Nanobody design against an antibiotic biosynthesis monooxygenase

This site on an antibiotic biosynthesis monooxygenase from Pseudomonadota posed a mixed chemical problem. Aliphatic and aromatic side chains lay among histidines and charged groups, so a binder had to cover nonpolar surface without leaving buried polar atoms unpaired. All structures and effects on binding described here were computed rather than measured.

Target sequence: MSGPEILVKCLGKATKGKIKMITLIMRVRIKADQVDVFTGLVTQLATDVYANEPDCLAFEVRQSQEDPTLFVFYECFRNQEAHSAHPDMPYHKAMSEAGWDCVDGEPQIEYLTPLAGAPAAFRGA

Starting nanobody: EVQLVESGGGQVETGGSLRLSCQASGSDFDPTRLAWFRQRPGKEREFVATIRPHILYITYGSSVKGRFTISRDNAKSTVYLQMNSLKPEDTAVYYCYAEYLEDSSWGQGTQVTVSS

Here is the predicted structure of the unmutated complex.
Amino acid sequence: MSGPEILVKCLGKATKGKIKMITLIMRVRIKADQVDVFTGLVTQLATDVYANEPDCLAFEVRQSQEDPTLFVFYECFRNQEAHSAHPDMPYHKAMSEAGWDCVDGEPQIEYLTPLAGAPAAFRGA
Amino acid sequence: EVQLVESGGGQVETGGSLRLSCQASGSDFDPTRLAWFRQRPGKEREFVATIRPHILYITYGSSVKGRFTISRDNAKSTVYLQMNSLKPEDTAVYYCYAEYLEDSSWGQGTQVTVSS
Repeated sequence: MSGPEILVKCLGKATKGKIKMITLIMRVRIKADQVDVFTGLVTQLATDVYANEPDCLAFEVRQSQEDPTLFVFYECFRNQEAHSAHPDMPYHKAMSEAGWDCVDGEPQIEYLTPLAGAPAAFRGA
Repeated sequence: EVQLVESGGGQVETGGSLRLSCQASGSDFDPTRLAWFRQRPGKEREFVATIRPHILYITYGSSVKGRFTISRDNAKSTVYLQMNSLKPEDTAVYYCYAEYLEDSSWGQGTQVTVSS
């Protein structure tokens, strides 16, 4: 087997094959008096993710400039296995136990189809 | 597609405990939400407990909070409901529920009967 069919399967591997990137955005509203506590928790979480999860290709935490109680996470995982393993990390469990005391309501997660661009780790230095 | 199978139901006396299991079968078990619901006799199906696996966010229905605990074992594609301090009003068919991006799946249910 060679030629176009092999190339199409290889080229579609990241988006149409058995392995595909998982991309999401999470919006979290924080109780006004817990913003500093939550900021410390998610800063440590991001540090631990980058140190321990090489297949988490992006884990970026942002705070709204207009509403300091709103936090936005952008996350990208190489595949389903990386996405499924992320919450089982010991530091994630510790963050969840302390962090959800800070939230005002349920976090909102929206999964995204990657259309263009690449995670910063893939674009080089 | 994912199929969900509940087990662990049965009959128990007031004050007793049961642990329900819900095992998923299928190759792509990565739900965005896992939950337990129940349907008591003559009532509509009601929320019992949920977990958002990606962030380990857990909530409970007010009537079970403090007595029931939802958990999961990702390696076994299984979600659990530990039910303690059971009361006759906990008698119901308990349903496992999994939510995905564009789809959802229900188990067939397991009967829990709490005798006085």

Residues were numbered sequentially along each chain, not by an antibody convention. Initially, the binder's CDR2 loop placed His54 against target Leu24 and Phe77, and Ile55 against target Met26 and Trp100. Each step altered the working design, the best nanobody so far, and was compared with it.

Step 1. Changing Phe29 to Trp and Arg33 to Leu in CDR1 left predicted binding about the same. Trp29 made a backbone hydrogen bond with target Ser84, while Leu33 gave up the salt bridge to target Glu106. Gains and losses may have balanced, and neither change was kept.

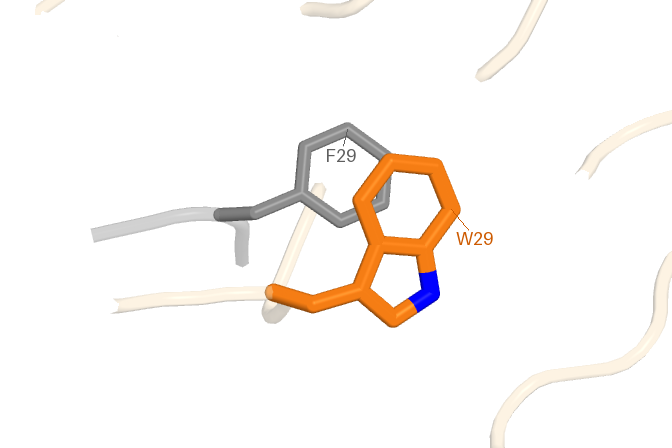
Phe29 to Trp, with the old side chain gray and the new orange; target residues, blue in close-ups, were too distant to draw. In every panel, a dashed line is a polar contact in that particular model; the text goes by what most predictions agree on, which may be fewer bonds.

Step 2. Asp30 to Tyr in CDR1 and Tyr57 to Phe in CDR2 were predicted to boost binding, and both were kept. Tyr30 stayed against target Gln80 but lost a hydrogen bond to His83. Phe57 retained target Trp100, Glu106 and Pro107 and added Val103, suggesting that this largely nonpolar patch suited a ring without a hydroxyl.

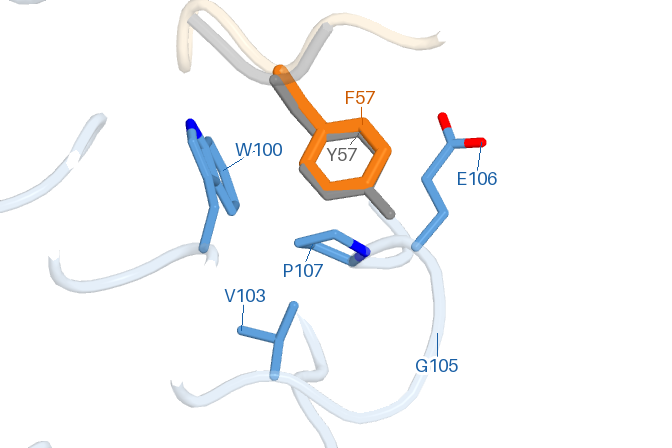
Tyr57 to Phe beside target Trp100, Val103, Glu106 and Pro107.

Step 3. Arg33 to Ser, Pro53 to Leu and Phe57 to Tyr were strongly disfavored by the calculation and dropped. Ser33 lost the salt bridge to target Glu106, and Tyr57 no longer met target Trp100 or Val103. In CDR2, Leu53 only grazed target Pro87, as proline had, apparently offering little compensation.

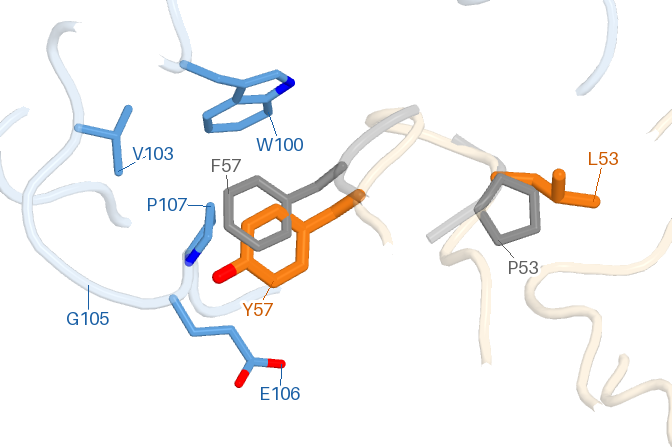
Phe57 to Tyr and Pro53 to Leu, with target Trp100, Val103 and Pro107.

Step 4. With Pro31 to Ile, Arg52 to Tyr and Pro53 to Trp, the nanobody was predicted to bind more tightly and became the working design. In CDR2, Tyr52 replaced a salt bridge to target Glu106 with a hydrogen bond and lay against Pro107. Ile31 and Trp53 made little contact, but the pose shifted, bringing binder Tyr30 onto target Ile22. Removing two prolines may have let the loops settle differently.

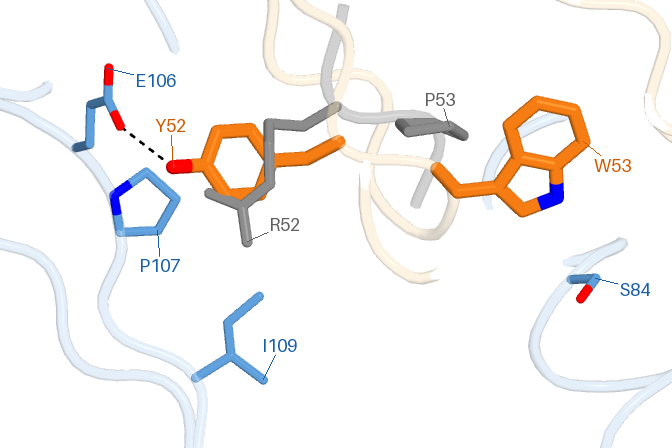
Arg52 to Tyr and Pro53 to Trp, with target Ser84, Glu106 and Pro107.

Step 5. Ile31 to Gln, Leu56 to Gln and Phe57 to Trp were predicted to diminish binding and were discarded. Gln31 reached target Tyr111, Gln56 hydrogen-bonded to the backbone of target Pro87, and Trp57 exchanged target Val103 for Gly105. The pose moved, perhaps to accommodate the larger ring, and binder Ile55 lost its backbone hydrogen bond with target Trp100.

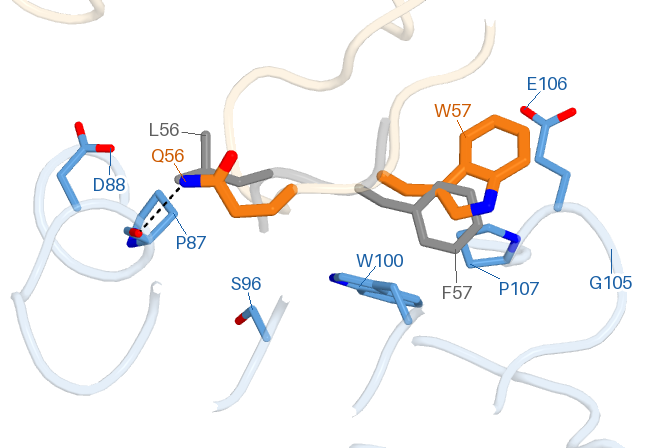
Phe57 to Trp and Leu56 to Gln, with target Pro87, Trp100 and Gly105.

Step 6. Phe29 to Leu, Leu56 to Lys and Tyr100 to Phe were predicted to stabilize the complex and were carried forward. Lys56 in CDR2 preserved contact with target Pro87 and added a salt bridge to Asp88, a plausible use of its hydrocarbon stem and charged tip. Leu29 remained marginal, and Phe100 in CDR3 had no lasting contact. Binder Ile31 and Trp53 gained hydrogen bonds with target Gln80 and Ser84, respectively.

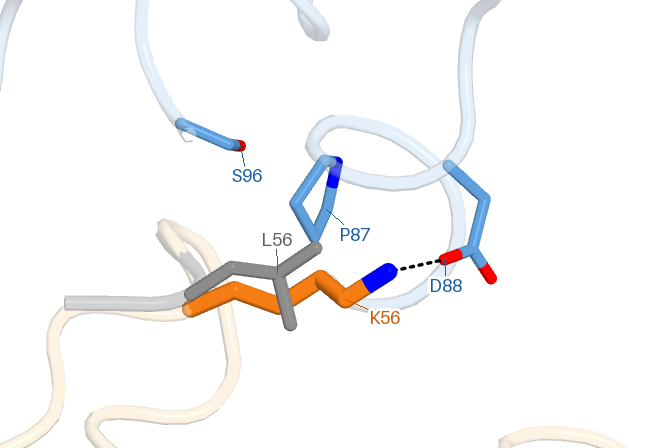
Leu56 to Lys beside target Pro87, Asp88 and Ser96.

Step 7. Phe57 to Val and Leu101 to Phe were heavily disfavored by the calculation and rejected. Phe57 had covered the patch around target Trp100, while Leu101 in CDR3 had rested on target Lys20, Ile22 and Tyr111. The variant could not be placed reliably, so its contacts were unknown.

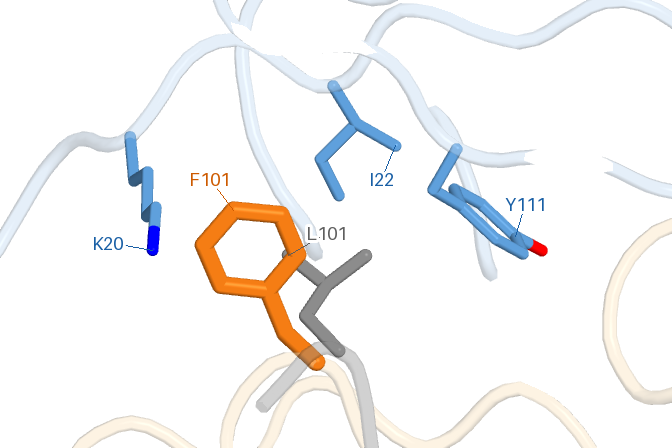
Leu101 to Phe, overlaid on the earlier pose, with target Lys20, Ile22 and Tyr111.

Step 8. Ile31 to Arg, Ile55 to Leu and Phe57 to Leu were predicted to diminish binding sharply and were not kept. No dependable binding geometry emerged. Ile55 and Phe57 had both touched target Trp100 and Pro107, so reshaping them together may have spoiled a shared nonpolar surface.

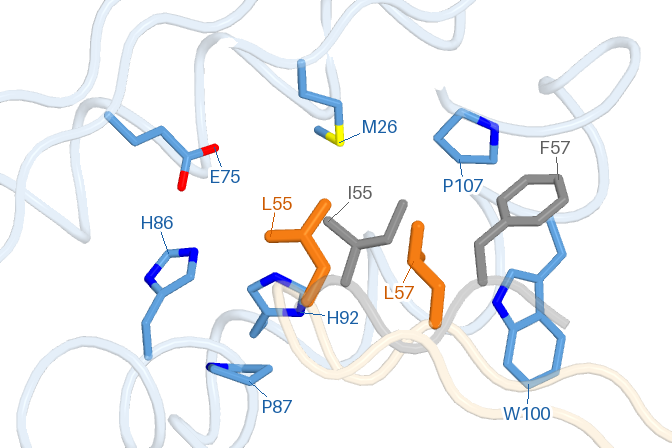
Ile55 to Leu and Phe57 to Leu, with target Met26, Trp100 and Pro107.

Step 9. After Asp28 to Glu, Thr32 to Trp and Leu101 to Lys, the variant was predicted to bind far more weakly and was dropped. Glu28 found no stable partner, and Trp32 touched target Tyr111 as threonine had. Lys101 lost leucine's contacts, possibly because its charge was unsuited to target Lys20 and Ile22. Binder His54 also lost its hydrogen bond to target Glu75.

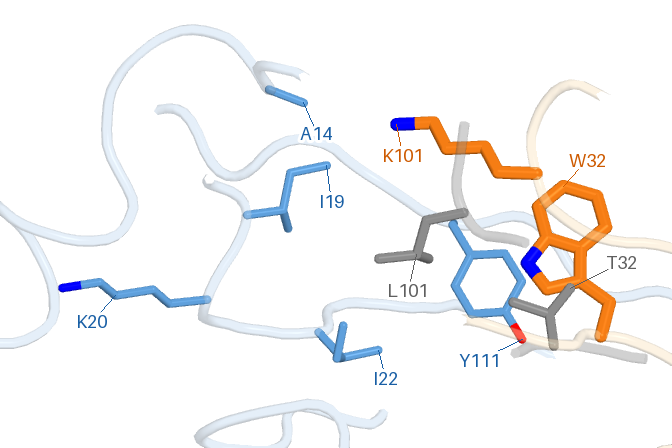
Leu101 to Lys and Thr32 to Trp, with target Lys20, Ile22 and Tyr111.

Step 10. Ile31 to Tyr and Lys56 to Met were predicted to destabilize the complex greatly and were set aside. The variant's placement was uncertain. Neutral methionine could not preserve the salt bridge to target Asp88, and tyrosine may have disturbed the backbone hydrogen bond with target Gln80.

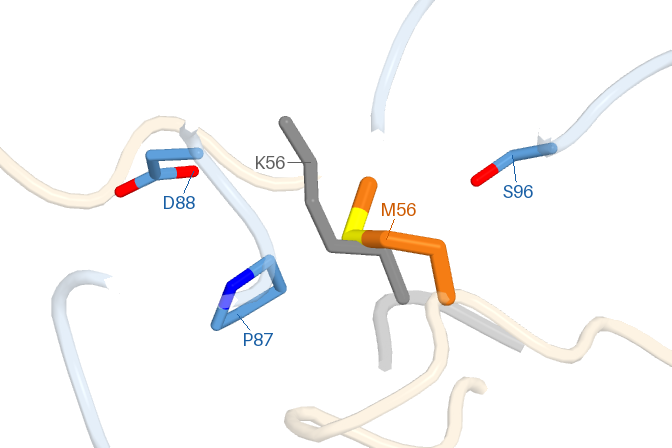
Lys56 to Met, with target Pro87, Asp88 and Ser96.

Step 11. Tyr30 to Ser, Ile31 to Val and Leu101 to Tyr were strongly disfavored by the calculation and discarded. Small Ser30 lost target Lys20 and Ile22, Val31 lost the backbone hydrogen bond with target Gln80, and Tyr101 retained only target Tyr111. Two loops thus withdrew from one patch, a likely source of the penalty.

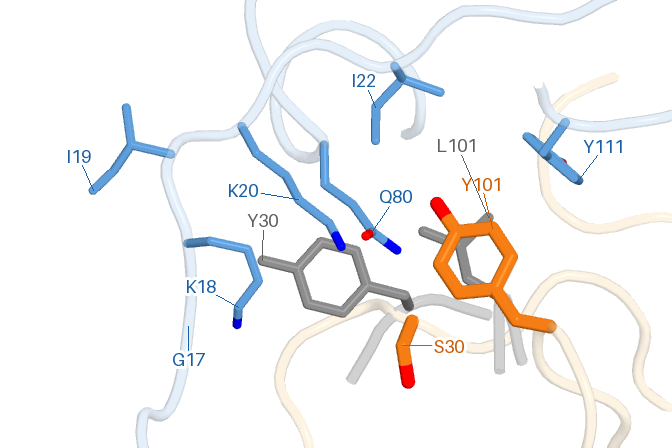
Leu101 to Tyr and Tyr30 to Ser, with target Lys20, Ile22, Gln80 and Tyr111.

Step 12. His54 to Ser and Lys56 to Glu were predicted to diminish binding severely and were rejected. Ser54 hydrogen-bonded to target His83 but gave up the ring's contacts with target Leu24, Phe77 and Glu75. Glu56 paired with target Lys93, yet sat near the negative charge of Asp88, which probably repelled it.

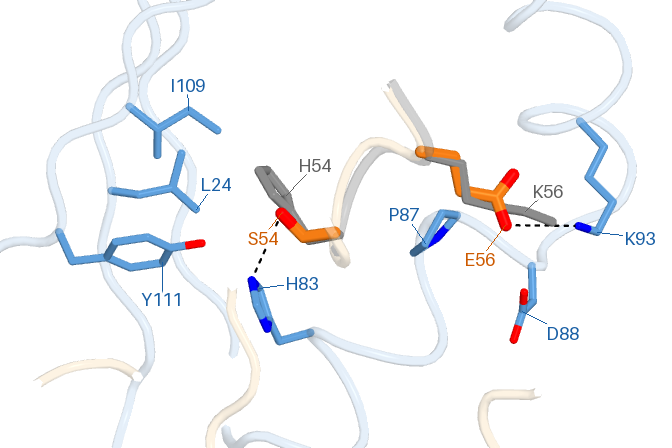
His54 to Ser and Lys56 to Glu, with target Leu24, His83, Asp88 and Lys93.

Step 13. A variant carrying Tyr30 to Ile, Ile31 to Val and Ile55 to Leu was predicted to bind more weakly and was not retained. Ile30 missed target Lys20, and Val31 lacked the backbone hydrogen bond with target Gln80. Leu55 kept target Met26 and Trp100 but lost Pro107, suggesting that side-chain branching mattered.

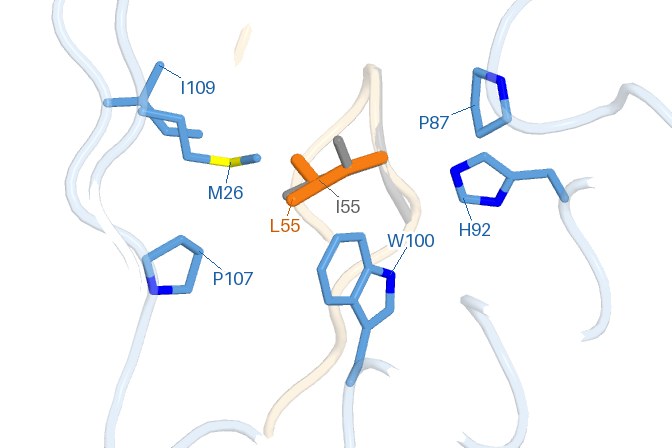
Ile55 to Leu beside target Met26, Trp100 and Pro107.

Step 14. Asp28 to Ser, Trp53 to Asp and Ile55 to Phe were predicted to destabilize the complex severely and were dropped. No reliable arrangement was found. Asp53 removed a ring that had rested on target Ser84, and Phe55 may have been too bulky beside target Met26 and Trp100.

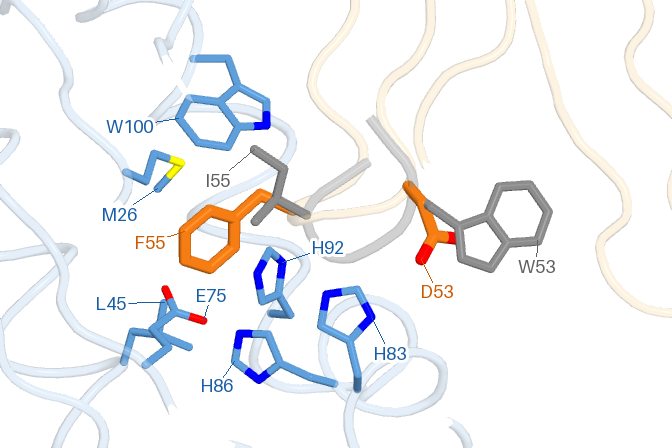
Ile55 to Phe and Trp53 to Asp, with target Met26, His83 and Trp100.

Step 15. Tyr30 to Trp, Ile55 to Val and Leu101 to Gly were disfavored by the calculation and set aside. Trp30 traded target Lys20 for Tyr111, the shorter Val55 missed target Pro107, and Gly101 had no side chain to cover target Ile22 and its neighbors. Reduced nonpolar packing was a plausible cause.

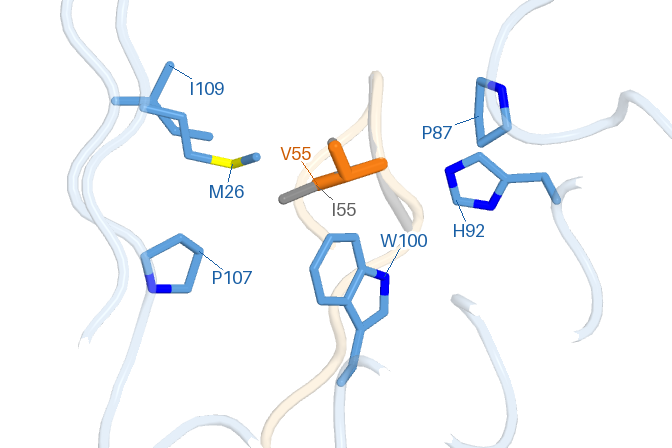
Ile55 to Val beside target Met26, Trp100 and Pro107.

Step 16. With Tyr52 to His and Phe57 to Met, the nanobody was predicted to bind much more weakly, and neither change was kept. His52 still hydrogen-bonded to target Glu106 but left Pro107 and Ile109, while Met57 lost target Val103 and Glu106. The six-membered rings apparently covered this target loop more fully.

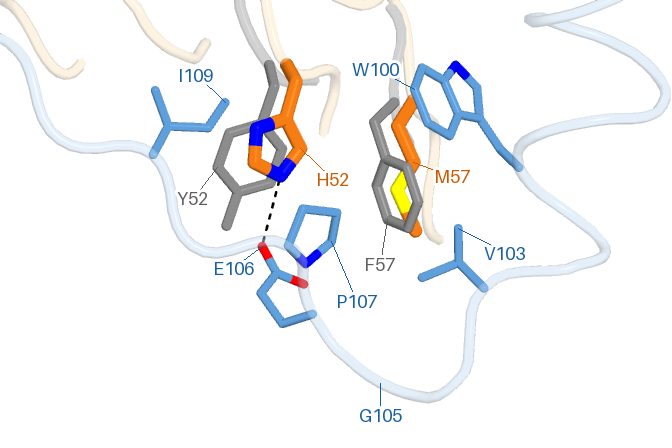
Phe57 to Met and Tyr52 to His, with target Val103, Glu106, Pro107 and Ile109.

Step 17. Asp28 to Asn and Ile31 to Glu were predicted to diminish binding greatly and were discarded. Asp28 had only brushed target Gly17, and Ile31 had made a backbone hydrogen bond with target Gln80. The variant could not be positioned with confidence, and these sparse contacts did not explain so large a loss.

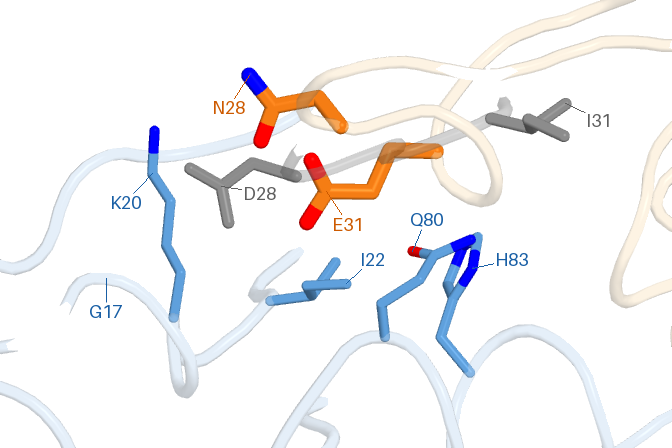
Ile31 to Glu and Asp28 to Asn, overlaid on the earlier pose, with target Gly17 and Gln80.

The best design overall came from step 6 and combined the changes of steps 2, 4 and 6. It was predicted to bind far more tightly than the starting nanobody, through a confidently modelled interface.

Final sequence: EVQLVESGGGQVETGGSLRLSCQASGSDLYITRLAWFRQRPGKEREFVATIYWHIKFITYGSSVKGRFTISRDNAKSTVYLQMNSLKPEDTAVYYCYAEFLEDSSWGQGTQVTVSS

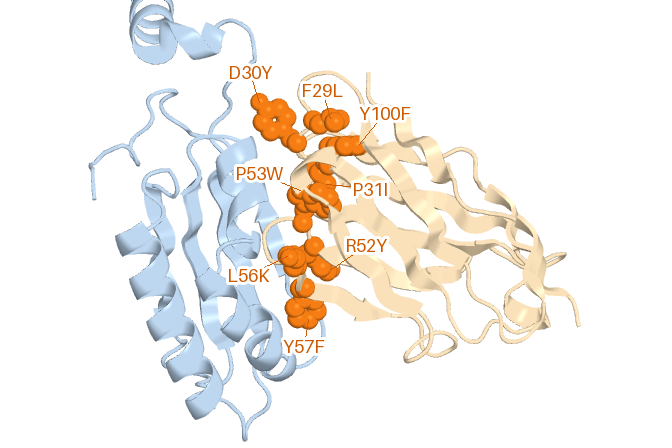
The final complex, with the target pale blue, the binder pale orange and side chains differing from the start as orange spheres.

Because no change was tested alone, preferences at individual positions remained inferences. The predictions favored an interface centered on CDR2. There, His54 combined ring packing with a hydrogen bond to target Glu75, while branched Ile55 and aromatic Phe57 covered the nonpolar surface around target Trp100 and Pro107. Large hydrogen-bonding rings at binder positions 52 and 53 met target Glu106 and Ser84, and a positive side chain at 56 complemented target Asp88. Outside CDR2, the predictions favored Tyr30 and aliphatic Leu101 over target Lys20 and Ile22, together with binder Ile31 beside target Gln80.

The calculations disfavored combinations that shrank binder residues 30, 52 or 54, reshaped Ile55 or Phe57, removed or reversed the charge of Lys56, or replaced Ile31 or Leu101, even with other nonpolar residues.